Mutating a minibinder against a DUF3718 protein

The target is a DUF3718 domain-containing protein from the bacterial family Colwelliaceae.

Target sequence: MKTLKALTLASITSVSLFAAFNSSAGMDPYIESALINVCKSAQSDDLGEMRSTIKGYHLNEKTVAMKVVCNGENIINFAENSGAHTTASHLEKRLGSREIVDLAQSYAVNF

Starting binder, 74 residues: QELEDNYEYIVELIDDDGSVKRLYFSTLEKVKIYFEFLDAKDVTVVVYSKNNLDGPRYIEADDKDGKPRLIELQ

Structure prediction before any mutation:
Amino acid sequence: MKTLKALTLASITSVSLFAAFNSSAGMDPYIESALINVCKSAQSDDLGEMRSTIKGYHLNEKTVAMKVVCNGENIINFAENSGAHTTASHLEKRLGSREIVDLAQSYAVNF
Amino acid sequence: QELEDNYEYIVELIDDDGSVKRLYFSTLEKVKIYFEFLDAKDVTVVVYSKNNLDGPRYIEADDKDGKPRLIELQ
């Protein structure tokens, strides 16, 4: 349990606005860019790079393994078909035995 | 390059050291998509609307399996 969540109700009145260009194509450009970088890191077969990329975007590895589609292939198959067996195996292990089966939505990026 | 006036929701990611990263989304549905991927165990997450600053703020909850959802803080 994160007790710090209650403390974030304290007023944070200084708001710095940063420019972000929004795409109307169904997926936010930030999310799209994050998933593209995740796909590329999986393709690299560098487990440390892939895990750092996913963590740097604050993404969940199981959700990535379950829902990310890279150039028309789920990310595990995309990595395998790219010869990236180390990252594919890690993602397959994270996907594991699932008890939640109604989250069939996938999110596709192309690059 | 310029901030688009059509963003509506601000997602703040607050690290344990107090640093804040802000993400801007035009719709709540895009925030919910981001939340499906979010692993918030190392950050505190606050969501609020640009056009309803006096309205509800939301936090993520239920991140046990990495599936946060928005909880209204009212």

The target's site combines hydrophobic Ile31 and Leu35, aromatic Tyr30 and Tyr107, charged Asp28 and Lys67, and a loop from His58 to Asn60. The binder meets it mainly with its second strand, first helix and the following loop. All structures and binding changes here are computational predictions, not observations. Each variant is made from, and compared with, the best design so far: the incumbent.

1. What does K30Y/I33Q/F37L do to the binder's first helix? Result: it is predicted to be beneficial and becomes the incumbent. Binder Tyr30 adds contacts with target Ala25 and Met27, while Gln33 trades packing against target Ile31 for hydrogen bonds to the backbone of target Gly26 and Asp28. The smaller Leu37 touches fewer residues but keeps target Leu35, Asn60 and Tyr107. The binder shifts, and no single mutation can take the credit.

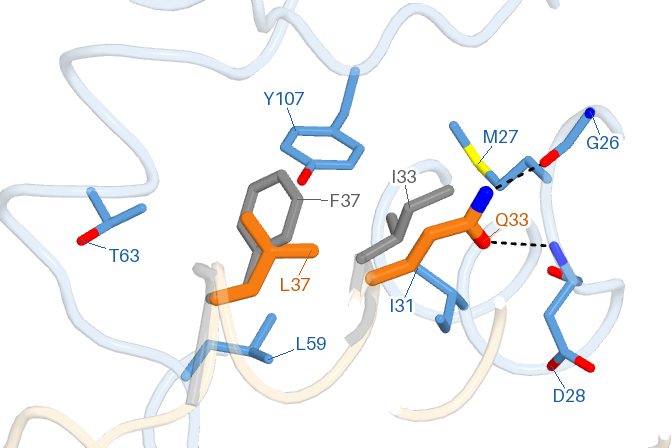
F37L and I33Q near target Gly26, Asp28 and Tyr107, with old side chains gray, new ones orange and target residues blue. The close-ups each come from a single predicted structure, whose polar contacts are dashed; only those that persist from model to model count as bonds in the text.

2. How does F25H/D39Q fare? Result: it is far less likely to bind, by the model. In the incumbent, strand residue Phe25 rests against target Asp28 and Ile31, and loop residue Asp39 pairs its backbone with target His58. The variant cannot be placed reliably, so its contacts are unknown.

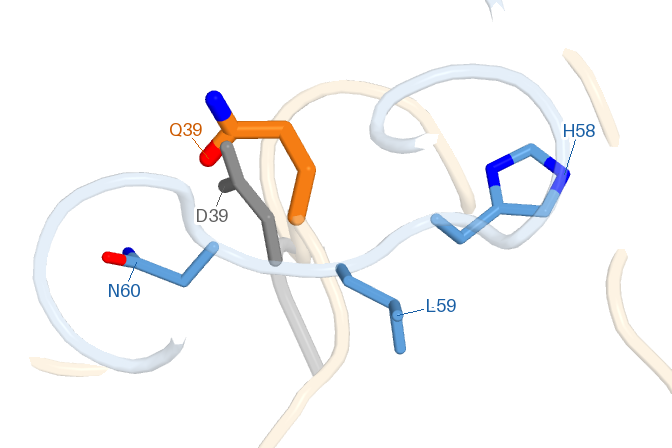
D39Q, overlaid on the incumbent's pose, beside target His58, Leu59 and Asn60.

3. What about F25Y/D39S at the same positions? Result: the predicted effect is negative. The binder sits differently, with Tyr25 losing target Ile31 and Ser39 bonding to target Asn60 instead of His58. Tyrosine's hydroxyl may suit the isoleucine patch poorly.

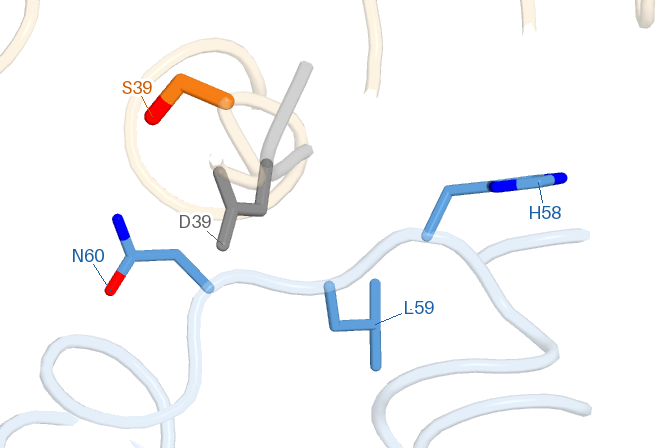
D39S beside target His58, Leu59 and Asn60.

4. What follows from Y30K/V31A? Result: it is predicted to be strongly deleterious. No dependable structure emerges, but the binder loses the ring that covered target Ala25, Met27 and Asp28. Its Val31 has no consistent target contact, so any effect of alanine may be indirect.

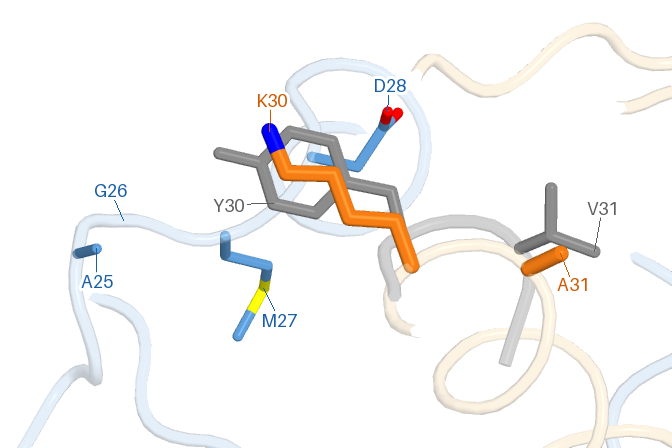
Y30K and V31A near target Ala25, Met27 and Asp28.

5. How does D15Q/L37I/D39S compare? Result: it is far inferior by the score. Binder Asp15 only grazes target His58, whereas Leu37 and Asp39 form backbone hydrogen bonds with the target's loop. Beta-branched isoleucine might distort that pairing, though the variant's placement is uncertain.

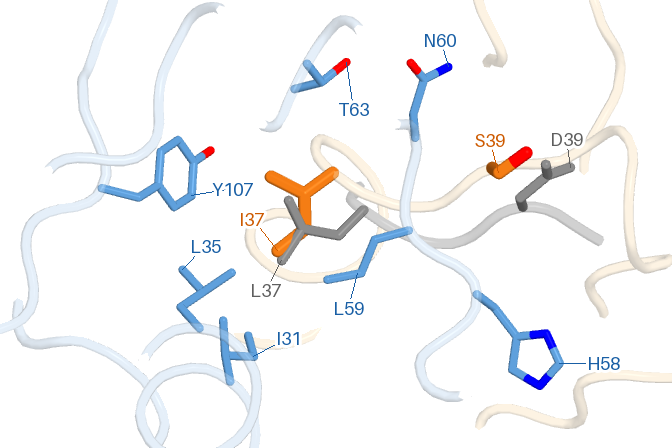
L37I and D39S with target Leu35, His58, Asn60 and Tyr107.

6. What does F25H/E29L/K67R bring? Result: it is predicted to be very damaging. The binder shifts, and His25 hydrogen-bonds to target Asp28 but gives up packing on Ile31. Binder positions 29 and 67 lose only glancing contacts, suggesting that the missing hydrophobic contact matters.

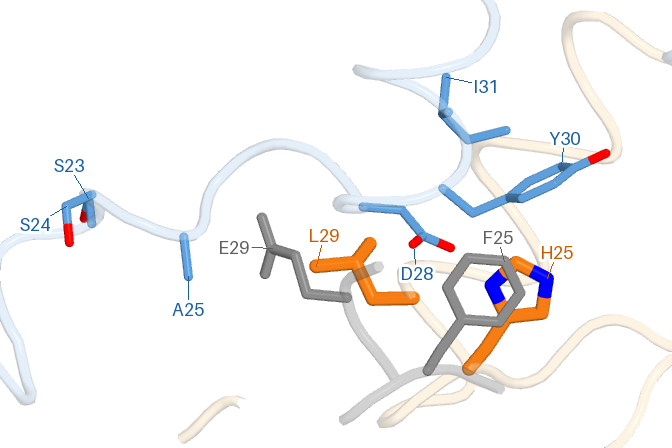
F25H and E29L near target Ser23, Asp28 and Ile31.

7. What happens with E36R/L38W? Result: the model finds binding much less likely. Binder Glu36 forms a salt bridge with target Lys67, which arginine would be expected to repel. Tryptophan also adds bulk where Leu38 meets target His58. Without a trustworthy pose, both explanations are tentative.

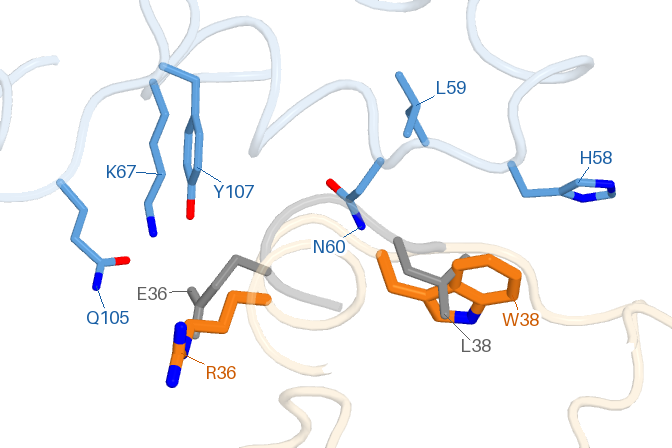
E36R and L38W, overlaid on the incumbent's pose, near target His58, Lys67 and Tyr107.

8. And L13I/E36V/L38P? Result: the predicted effect is strongly negative. Both original leucines touch target His58. Valine cannot form the salt bridge, and proline constrains the binder's loop, although the new arrangement is too uncertain to separate these possible costs.

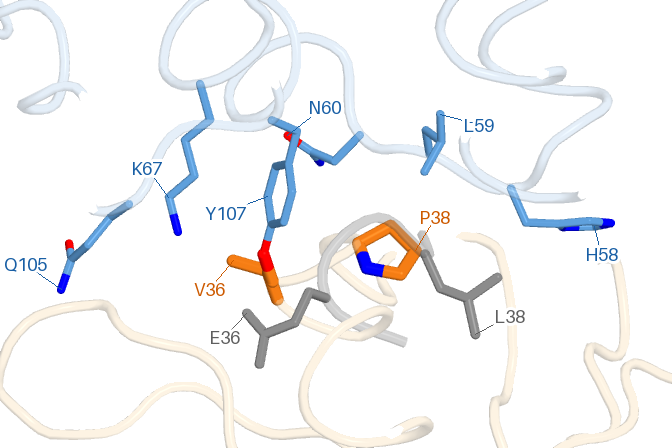
E36V and L38P near target His58, Lys67 and Tyr107.

9. Where does D5P/K21E lead? Result: it is superior by the score and is carried forward. Binder position 21, on the second strand, switches its hydrogen bond from target Tyr30 to His58, a plausible donor for a carboxylate. Pro5 makes no regular target contact, and its contribution is unknown.

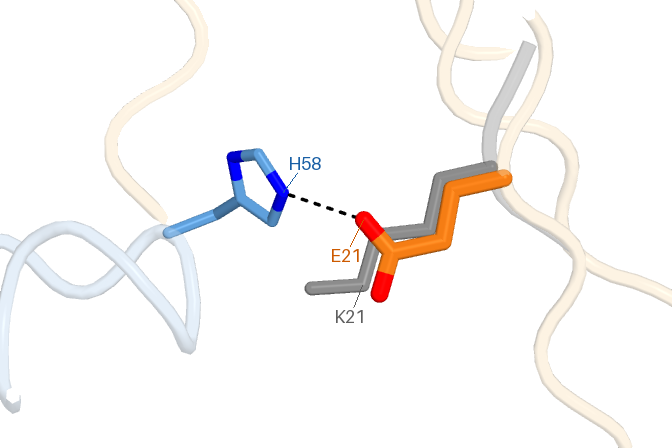
K21E beside target His58, with the old binder overlaid on the new pose.

10. What is the effect of F25L/E72I? Result: the pair is predicted to be highly deleterious. The binder moves, with Leu25 retaining target Asp28 but losing Ile31, while position 72 stays off the interface. Hydrophobicity alone may not replace phenylalanine's broad ring.

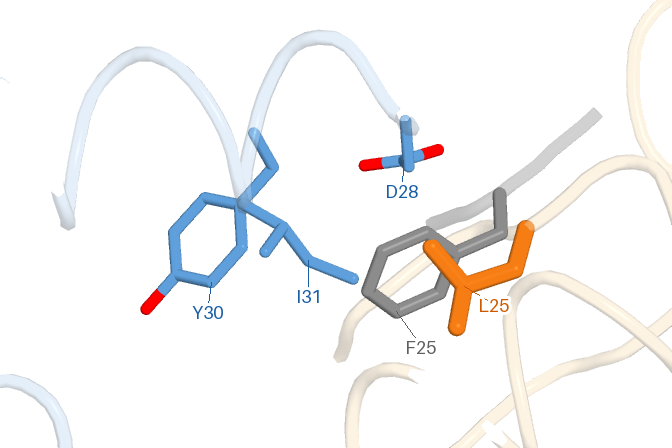
F25L near target Asp28, Tyr30 and Ile31.

11. How does K32R/G55Q/K67F perform? Result: predicted to be advantageous, it takes over as incumbent. None of the new residues touches the target consistently, and helix position 32 loses contact with target Phe21. However, binder Lys67 lay near the target's own Lys67, so removing its charge may relieve repulsion.

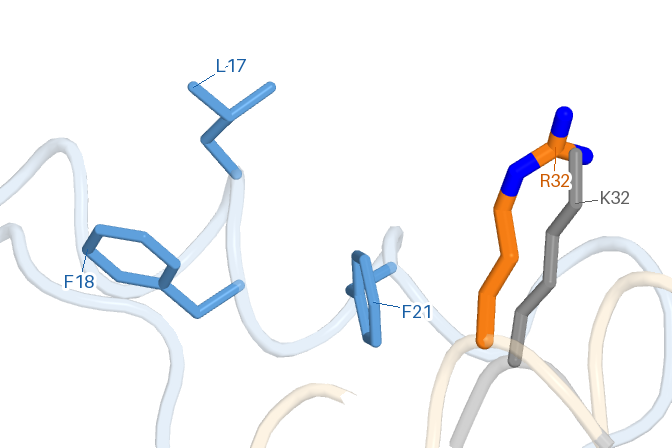
K32R with target Leu17, Phe18 and Phe21.

12. What comes of Q1M/E29R/E36Q? Result: by the score, it is greatly inferior. Binder Gln36 still lies against target Tyr107 but loses both the hydrogen bond to it and the salt bridge to target Lys67. Since glutamine resembles glutamate in size, charge is a likely factor. Binder position 1 also loses target Tyr30, while position 29 still only brushes target Ala25.

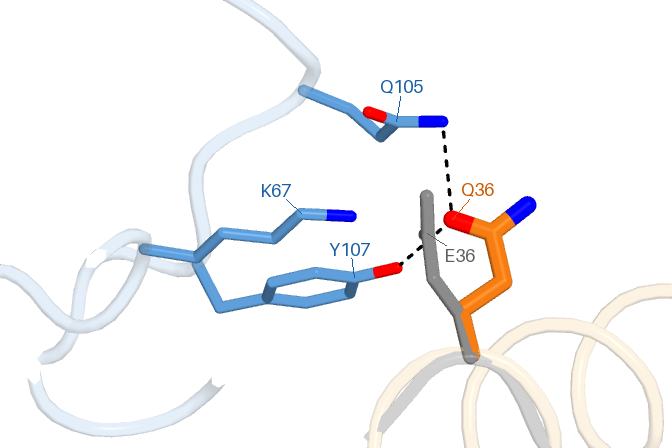
E36Q beside target Lys67, Gln105 and Tyr107.

13. What does L23W/Q33A do? Result: binding is far less likely, by the model. Alanine removes the amide that bonded to the backbone of target Gly26 and Asp28, and tryptophan may crowd target Tyr30, which Leu23 touched. The complex is too uncertain to confirm either cause.

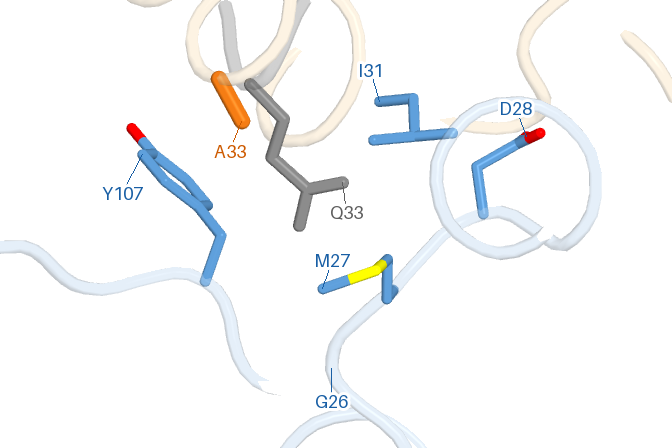
Q33A near target Gly26, Asp28 and Tyr107.

14. How about L23F/E29H/Q33E? Result: it is predicted to be deleterious. Binder Phe23 keeps target Tyr30, and position 29 loses only a faint contact. Glu33 loses both bonds to the target's backbone, perhaps because a carboxylate cannot donate hydrogen bonds and is repelled by target Asp28. Binder Tyr34 also loses its bond to target Tyr57.

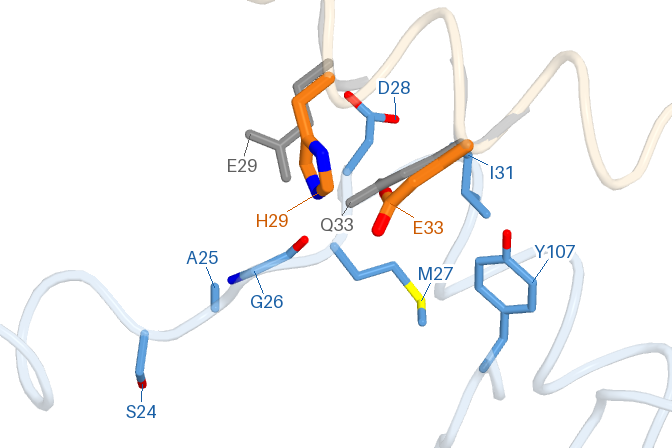
Q33E and E29H near target Ala25, Gly26, Asp28 and Tyr107.

15. What does V43M/R57Y change? Result: the predicted effect is negative. Binder loop residue Met43 packs against target His58, which valine merely grazed, and position 57 remains off the interface. As the binder shifts, Phe67 gains target Thr63 and Phe25 loses target Tyr30. These contacts do not clearly explain the decline.

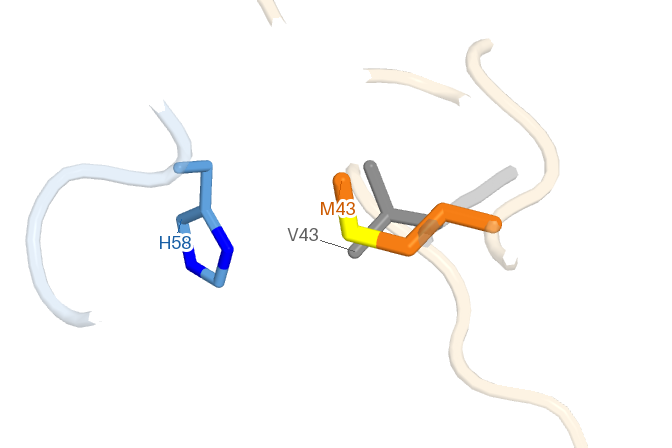
V43M beside target His58.

16. How does Y30R/L37W turn out? Result: it is predicted to be severely damaging. Arginine replaces the ring lying against target Met27 and Asp28, and tryptophan may be too large for the space by target Leu35 and Tyr107. No reliable pose is available to check this.

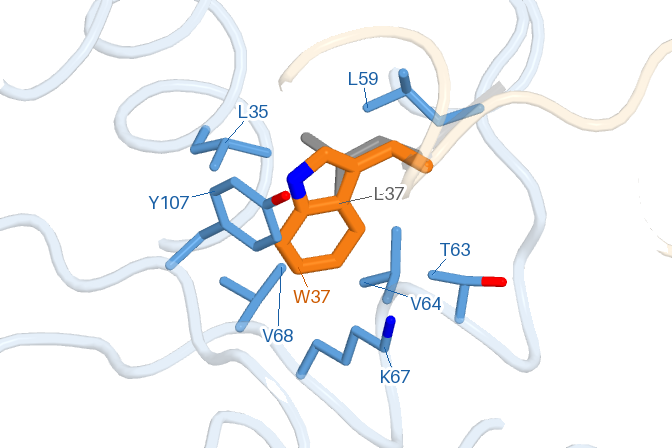
L37W, overlaid on the incumbent's pose, among target Leu35, Thr63, Lys67 and Tyr107.

17. What about Y34L/L37T? Result: this variant is much inferior by the score. Binder Tyr34 touches target Ile31 and hydrogen-bonds to the backbone of Tyr57, a bond leucine's side chain cannot make. Threonine offers target Leu35 less hydrophobic surface. Either could matter, but the variant's position is unresolved.

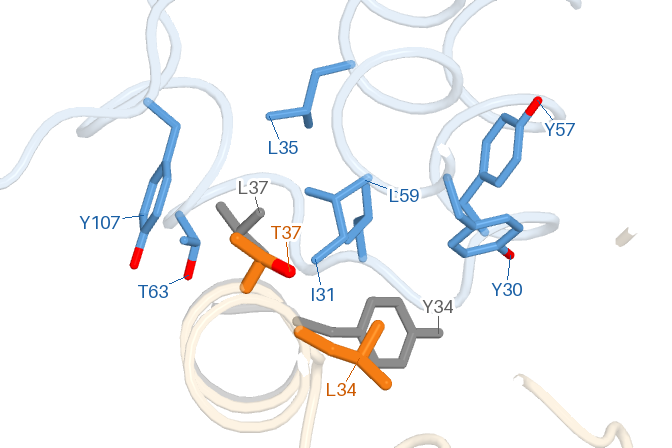
L37T and Y34L near target Ile31, Leu35 and Tyr57.

18. What is the outcome of E4P/E36D? Result: it is more likely to bind, by the model, and both mutations are kept. Binder Asp36 preserves the salt bridge to target Lys67 and the hydrogen bond and packing with Tyr107, while Pro4 has no lasting target contact. The contacts leave the gain unexplained, though a shorter acid or stiffer loop might reduce the cost of ordering the binder.

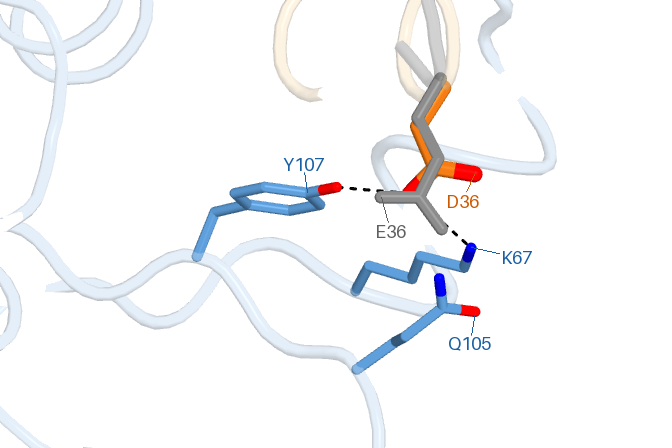
E36D beside target Lys67, Gln105 and Tyr107.

19. How does Q1Y/Y30K fare? Result: it is predicted to be damaging. Binder position 1 still touches target Tyr30, but Lys30 loses target Met27 and keeps only Asp28. Binder Gln33 also loses both bonds to the target's backbone, suggesting that the ring at binder position 30 helps hold this region together.

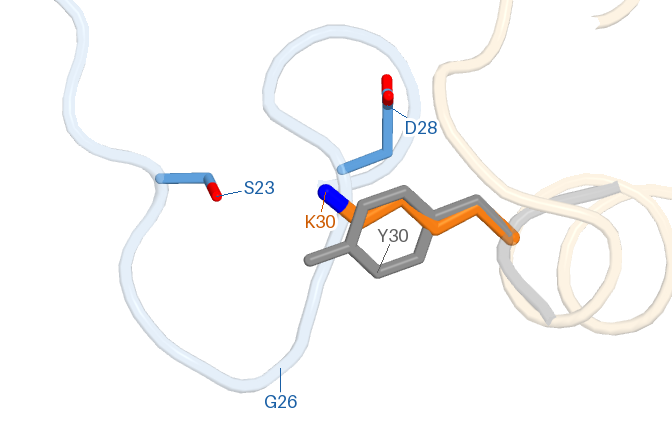
Y30K near target Ser23, Gly26 and Asp28, with the old binder overlaid on the new pose.

The best design is variant 18, which the model rates far more likely to bind than the start. It carries E4P/D5P/K21E/K30Y/K32R/I33Q/E36D/F37L/G55Q/K67F.

Final sequence: QELPPNYEYIVELIDDDGSVERLYFSTLEYVRQYFDLLDAKDVTVVVYSKNNLDQPRYIEADDKDGFPRLIELQ

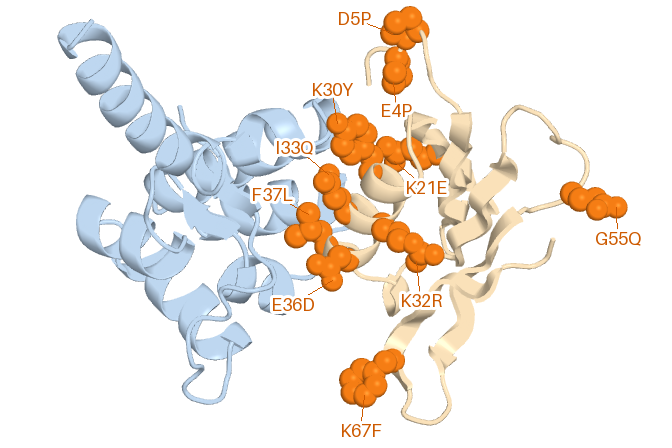
The final complex, with the target pale blue, the binder pale orange and side chains that differ from the start as orange spheres.

What does this target want? Every variant combines mutations, so individual preferences are inferences. On the binder's helix, the predictions favor tyrosine at 30 against target Met27 and Asp28, glutamine at 33 bonding to the target's backbone, and tyrosine at 34 reaching target Ile31 and Tyr57. They also favor an acid at 36 for target Lys67 and Tyr107, and leucine at 37 against target Leu35.

Around that helix, they favor binder Phe25 on target Ile31 and Leu23 on target Tyr30. The binder's Leu13, Glu21, Leu38 and Asp39 surround target His58, with the backbones of 37 and 39 pairing with the target's loop.

The predictions disfavor variants that remove the acid at 36, replace Phe25 or Gln33, put a positive charge at 30, or place tryptophan or a beta-branched residue at 37. Positive charge near target Lys67 also looks best avoided.